Biochemist: The target is a STAS/SEC14 domain-containing protein from Microscilla.

Its sequence is: METLFSDQFNDITYNKENGIHYHILKPTTAQMTEAEFKQMLLNWKQLMFSCNPQWILVDSLNFHFPISPTLQTWVVQNITMPVLAIGSVIKYFFVLPEEFISQLSISQFTDEANNVSQEGKIKYFSSKEAAEIWLKSND

The starting minibinder is: SLKPFAKAIEEGIKDVKENNLKAALVSAKVKNKKGKEYIAPLIAVGKSTEELVEVLEKILKIVEENI

The two are predicted to dock like this:
């Protein structure tokens, strides 16, 4: 596991054994300002552009920053869509927030949501470990 | 309860349709069973507006079944 960047809000790492670039969001994100949030995501995007990533994992399990509607649009347009457009990217694994996971049938959600987006780049998981298992079984 | 999240998804679907979007980030403040508040984001994309709506409607149905 190679650490590409680490601070109080996030860890950005690469595991050469499975080829996944991890973005782990921390509970301290509850304390972020909007400017810190934007800078965190811009830094992550820059690293993704420099790495030719194949498998991207974003772990929102402990993410707590309140994203306003205007900022939601900004994230999609300036971060998510550009990163998905990197030519090397095969799949983007989104790990669901803890509160979402604790109140749902996880197998029902992941089966149904991932089936609709089967040819789409985003896949949903209840943990980073579940995404790693999926990749091993489908690589 | 996931009721605030379901409402946020419904509003997101309306916005996606009205603005012909191909990606959305939906976020809602929710409480767990112990009463602690969290922010629950969900990101979704589609190849077209229609595909994105289909993804969000599936997610909404699952959320509503678990309320």
């Amino acid at each position: 596991m190679e650490t590409l960047f680490s601070d109080q809000f996030n860890d950005i790492t690469y595991n050469k054994e499975n080829g996944i670039h991890y973005h782990i969001l921390k509970p301290t994100t509850a304390q972020m300002t909007e400017a810190e949030f934007k800078q965190m995501l811009l830094n992550w995007k820059q690293l993704m552009f420099s790495c030719n990533p194949q498998w991207i994992l974003v772990d929102s399990l402990n993410f707590h920053f309140p994203i306003s509607p205007t900022l939601q649009t900004w994230v999609v347009q300036n971060i998510t869509m550009p990163v998905l457009a990197i030519g090397s990217v095969i799949k983007y694994f989104f790990v669901l927030p803890e509160e979402f996971i604790s109140q749902l049938s996880i197998s029902q959600f992941t089966d149904e949501a991932n089936n609709v987006s089967q040819e789409g780049k985003i896949k949903y998981f209840s943990s980073k470990e579940a995404a790693e298992i999926w990749l091993k079984s489908n690589d | 309860s996931l009721k605030p999240f379901a409402k946020a998804i419904e509003e997101g679907i309306k916005d996606v349709k009205e603005n012909n979007l191909k990606a959305a980030l939906v976020s809602a403040k929710v409480k767990n069973k112990k009463g602690k508040e969290y922010i629950a984001p969900l990101i979704a994309v589609g190849k077209s507006t229609e595909e994105l709506v289909e993804v969000l409607e599936k997610i909404l149905k699952i959320v509503e079944e678990n309320i």

Structural biologist: All structures and effects on binding here are computed predictions, not measurements.

Biochemist: What does G12Q do? This glycine in the binder's first helix has no steady contact with the target.

Structural biologist: Predicted affinity rises. The glutamine hydrogen-bonds to target Q72, probably spanning a gap that glycine cannot. Elsewhere, binder K36 gains a salt bridge with target E99, and binder Y38 bonds to that residue's backbone. This variant becomes the template, the design on which further edits are made.

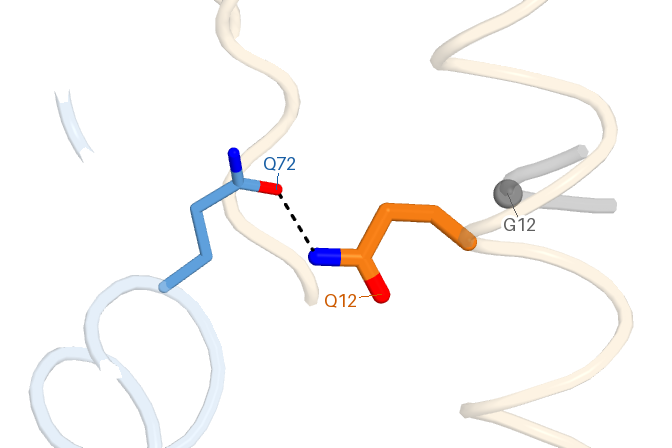
G12Q beside target Q72, with the old residue in gray, the new one in orange and the target in blue. Only one of the repeated predictions is pictured each time, with dashes for its possible hydrogen bonds; only those that persist from model to model count as bonds in the text.

Biochemist: And K31S, in the first strand? The lysine has a backbone hydrogen bond with target Q103.

Structural biologist: Predicted affinity is essentially unchanged, so the template stays. Serine keeps that bond, which suggests the lysine side chain adds little here.

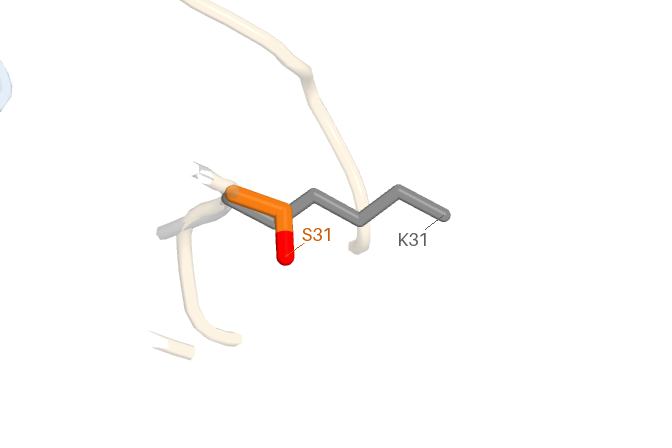
K31S, with no target residue near enough to be drawn.

Biochemist: On the same strand, L25 rests against target I67, Q72 and V75. What about L25Y?

Structural biologist: The predicted effect is negative. Tyrosine touches the same residues, but binder Q12 loses its bond to target Q72, and binder S27 leaves target I67. The larger, more polar ring may displace its neighbours.

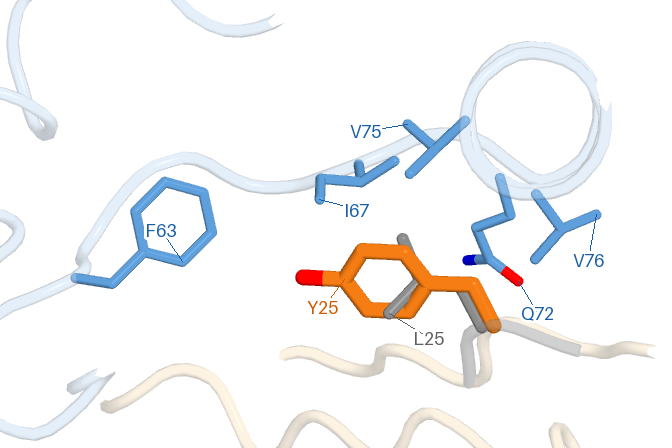
L25Y among target F63, I67, Q72, V75 and V76.

Biochemist: F5, in the binder's first helix, lies against target F100. How does F5W fare?

Structural biologist: Predicted affinity falls sharply. Tryptophan still meets F100, but the binder shifts, losing its polar links from Q12, K31 and K36 to target Q72, Q103 and E99, respectively. The bigger ring apparently fits only at the expense of other contacts.

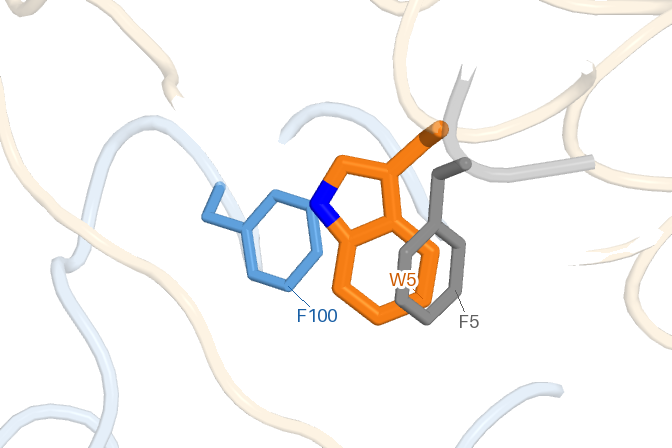
F5W next to target F100.

Biochemist: What about L21T+K58M? Binder L21, in a loop, grazes target Q77, while K58, in the second helix, contacts target V116.

Structural biologist: Together they have a strongly negative predicted effect. Threonine still only brushes Q77, and methionine moves to target E112 and A113. The salt bridge to target E99 and binder K31's bond to target Q103 disappear. Neither edit can be blamed individually.

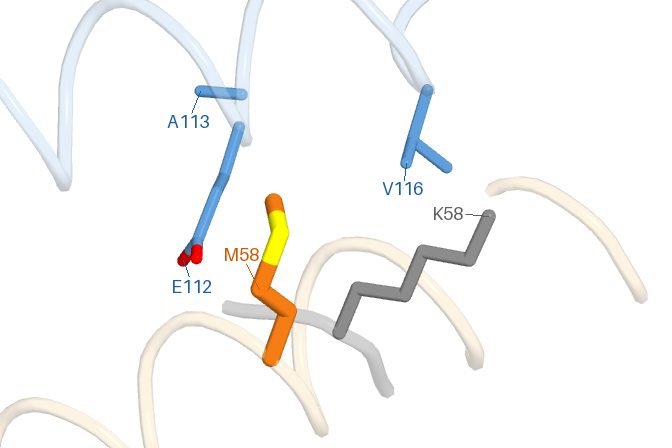
K58M with target E112, A113 and V116.

Biochemist: In the binder's first strand, S27 sits against target I67 and Q72. What happens with S27R?

Structural biologist: There is a large fall in predicted affinity. Arginine makes new contacts, hydrogen-bonding to target S60 and reaching F63 and F94, but binder A23 and L25 lose target V76 and V75. Burying a charge among aromatic rings probably costs more than the added contacts return.

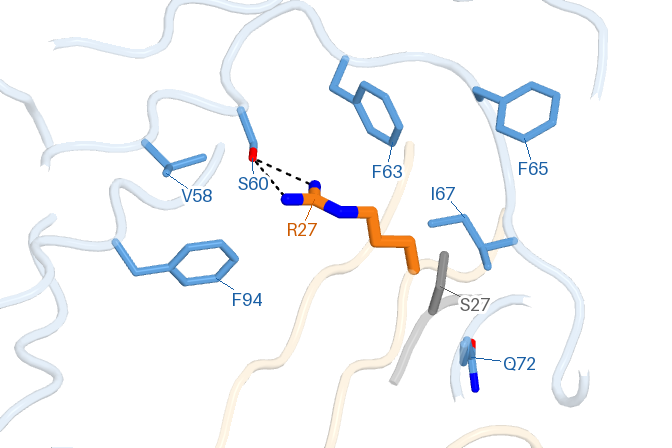
S27R amid target S60, F63, I67, Q72 and F94.

Biochemist: What does F5E do, replacing the ring that meets target F100?

Structural biologist: The predicted effect is strongly negative. No reliable bound arrangement emerges, so its contacts cannot be described. A charged carboxylate is presumably a poor substitute for a ring beside the hydrophobic F100.

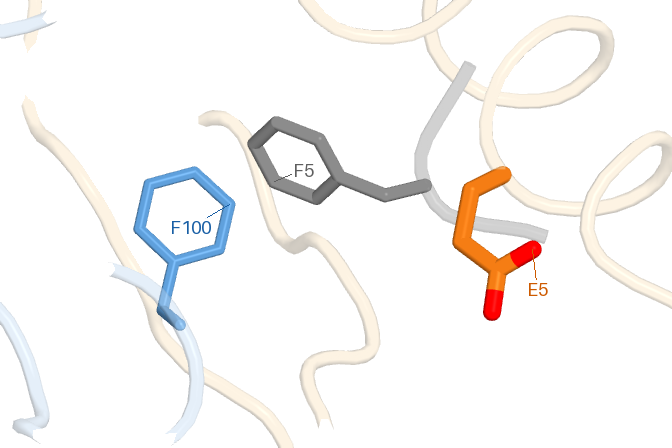
F5E laid onto the template's pose, beside target F100.

Biochemist: And V26L? This first-strand valine only skims target Q72.

Structural biologist: Predicted affinity falls steeply. Leucine's contact with Q72 is just as marginal, so the local contacts don't explain it. Farther away, binder L2 loses target F100 and the salt bridge to target E99 breaks, perhaps because the binder's own packing changes.

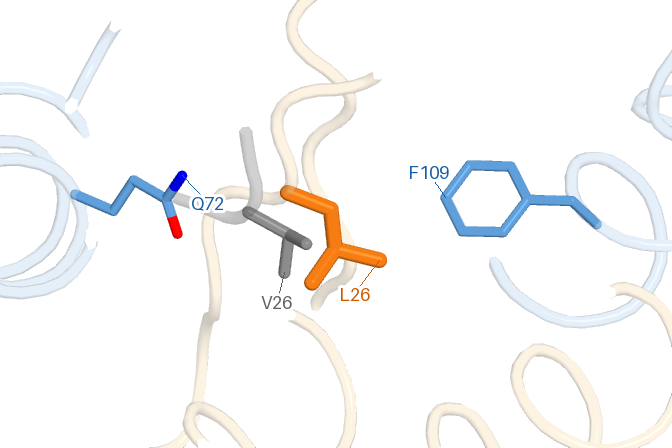
V26L with target Q72 and F109.

Biochemist: L2, in the binder's opening loop, touches target F100, Q103 and L104. What comes of L2P?

Structural biologist: It has a large negative effect on predicted binding. Proline retains only Q103, and binder K36 and Y38 lose their polar links to target E99. Its short, rigid ring probably cannot cover the hydrophobic patch that leucine reaches.

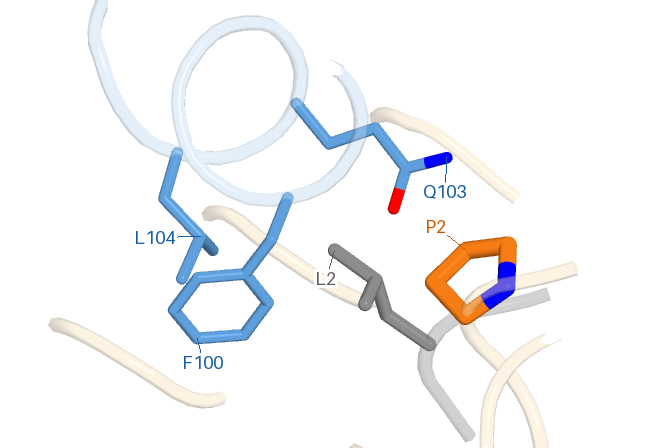
L2P near target F100, Q103 and L104.

Biochemist: In the binder's second strand, I39 lies along target H64, F65 and P66. What about I39S?

Structural biologist: Predicted affinity falls a long way. Serine keeps H64 and hydrogen-bonds to the backbone of F65, but gives up P66, while binder Y38 loses its bonds to the target backbone at E99 and F100. The new polar contact seems a poor trade for isoleucine's nonpolar surface.

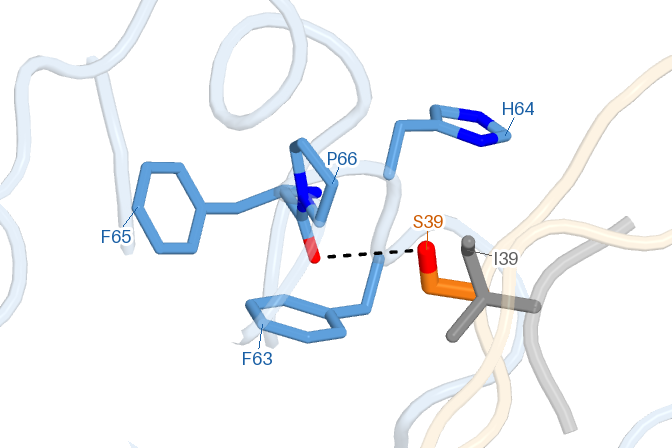
I39S beside target F63, H64, F65 and P66.

Biochemist: How does L2F do, replacing the leucine that meets target F100, Q103 and L104?

Structural biologist: Its predicted effect is negative. Phenylalanine keeps F100 and Q103 but, like proline, misses L104 and loses the salt bridge to target E99 elsewhere. Leucine's shape may matter as well as its hydrophobicity.

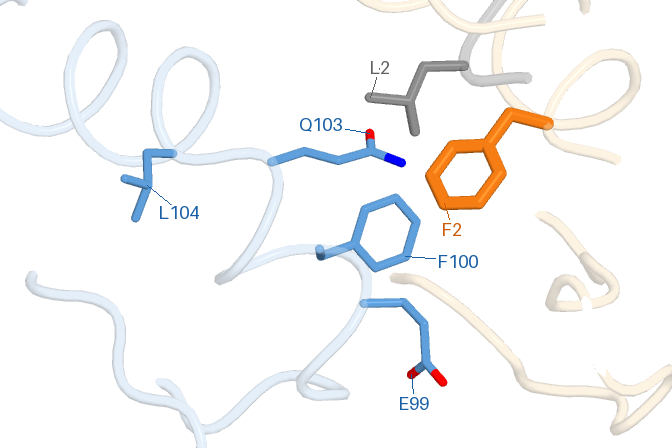
L2F with target E99, F100, Q103 and L104.

Biochemist: What about D15S+N66K? Binder D15, in the first helix, hardly reaches target T73, and N66, in the second, leans on target L104.

Structural biologist: The predicted effect is positive. Serine hydrogen-bonds to T73, lysine keeps the L104 contact, and binder Q12 settles against target Q72. A small neutral hydroxyl may suit T73, or lysine's long aliphatic stem may suit L104, but their contributions can't be separated. Both join G12Q in the template.

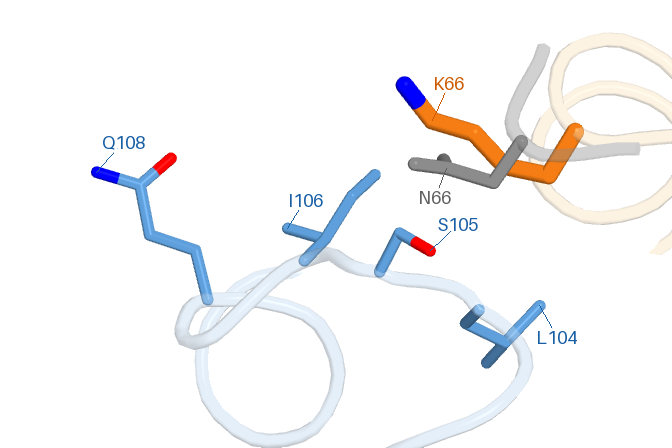
N66K near target L104, S105, I106 and Q108.

Biochemist: And F5I+K31E? Binder F5 contacts target F100, and binder K31 has its backbone bond with target Q103.

Structural biologist: Predicted affinity falls. Isoleucine still touches F100, but glutamate scarcely meets Q103. Binder L2 also loses F100, and binder Y38 loses Q103. Either the missing ring or the charge reversal could be responsible.

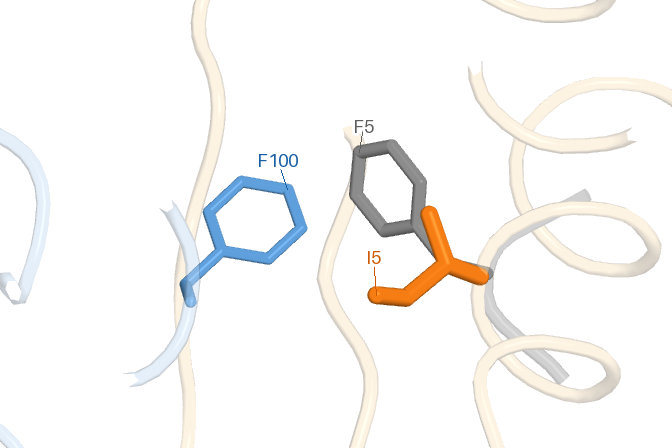
F5I beside target F100.

Biochemist: P41, in the binder's second strand, touches target F94 and P97. What does P41F do?

Structural biologist: With this edit, predicted affinity rises. The ring lies against target S60, F94 and L96, probably filling a largely hydrophobic space that proline leaves open. Binder Y38 takes up target P97, and binder A23 gains a backbone hydrogen bond with target Q77, although binder S15 and K31 lose their bonds. The template now carries P41F too.

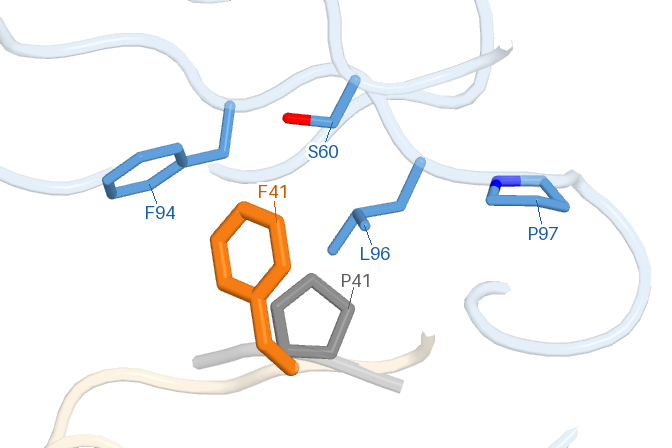
P41F among target S60, F94, L96 and P97.

Biochemist: Along that strand, I43 contacts target V76, T80, F94 and I122, with a backbone bond to Y124. How about I43F?

Structural biologist: The effect on predicted binding is negative. The ring keeps most of those contacts and adds target M81 and L84, but loses F94. The bond between binder A23 and target Q77 also goes. Isoleucine may already fill this site, leaving little room for more bulk.

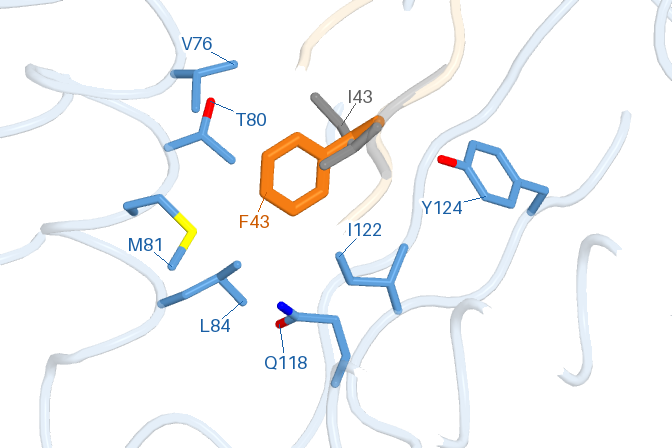
I43F surrounded by target V76, T80, M81, L84, I122 and Y124.

Biochemist: Binder Q12 now hydrogen-bonds to the backbone of target P69. What happens with Q12W?

Structural biologist: Predicted affinity falls relative to the template. Tryptophan trades that bond for one to target Q72 and lies against Q72 and T73, while binder A23 loses its bond to target Q77 and binder I43 leaves target V76. Glutamine seems to offer the reach glycine lacks without tryptophan's bulk.

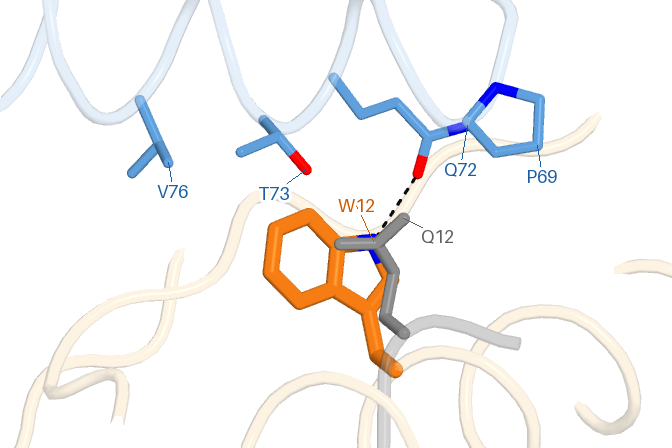
Q12W with target P69, Q72, T73 and V76.

Biochemist: And K29M? This first-strand lysine makes glancing contact with target P66.

Structural biologist: That variant has a negative predicted effect. Methionine only brushes target H64, which explains little. The cost may be indirect, since binder I39 loses target F65 and P66, and binder A23 loses its bond to target Q77.

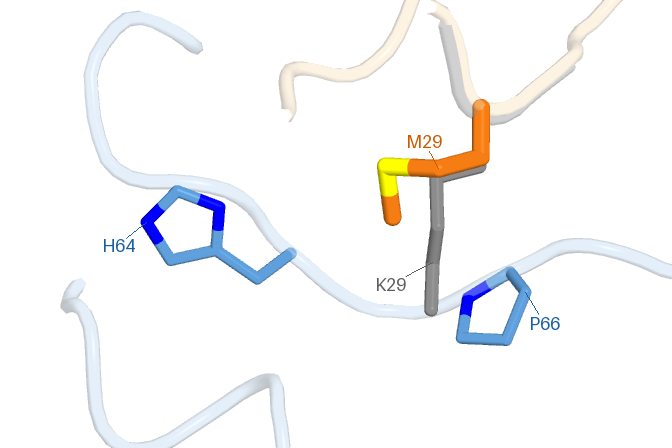
K29M near target H64 and P66.

Biochemist: Which design comes out best overall?

Structural biologist: The template carrying G12Q+D15S+P41F+N66K. Its predicted affinity is far above the starting design's, and its interface is modelled with confidence.

Its sequence is: SLKPFAKAIEEQIKSVKENNLKAALVSAKVKNKKGKEYIAFLIAVGKSTEELVEVLEKILKIVEEKI

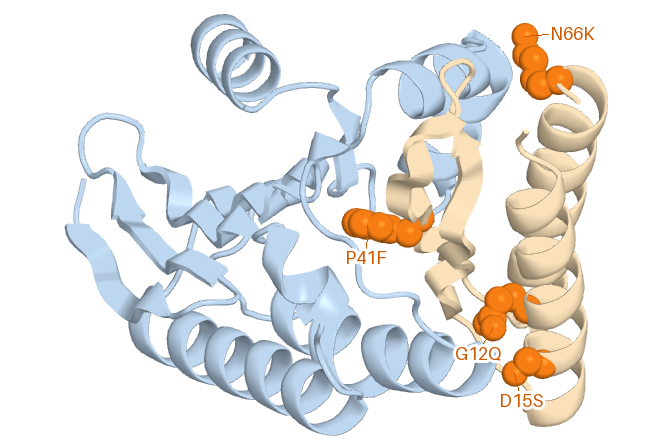
The final complex, with the target in pale blue, the binder in pale orange and the side chains that differ from the start as orange spheres.

Biochemist: So what does this target want from a binder?

Structural biologist: The predictions favor closely fitted hydrophobic side chains. On the binder's second strand, that means isoleucine at 39 along target H64 to P66, phenylalanine at 41 against target F94 and L96, and isoleucine at 43 between target V76, T80 and I122. Binder L25 covers target V75, while binder L2, F5 and Y38 gather around target F100.

They also favor modest polar residues facing the target helix around Q72: glutamine at binder position 12 and serine at 27. Serine at 15 and lysine at 66 are supported only as a pair.

On the binder, they argue against larger rings at 2, 5, 12, 25 and 43, proline at 2, glutamate at 5, arginine at 27 and serine at 39. Even V26 and K29, which hardly meet the target, are better kept than swapped for leucine and methionine. A new contact has to be weighed against whatever it displaces elsewhere in the interface.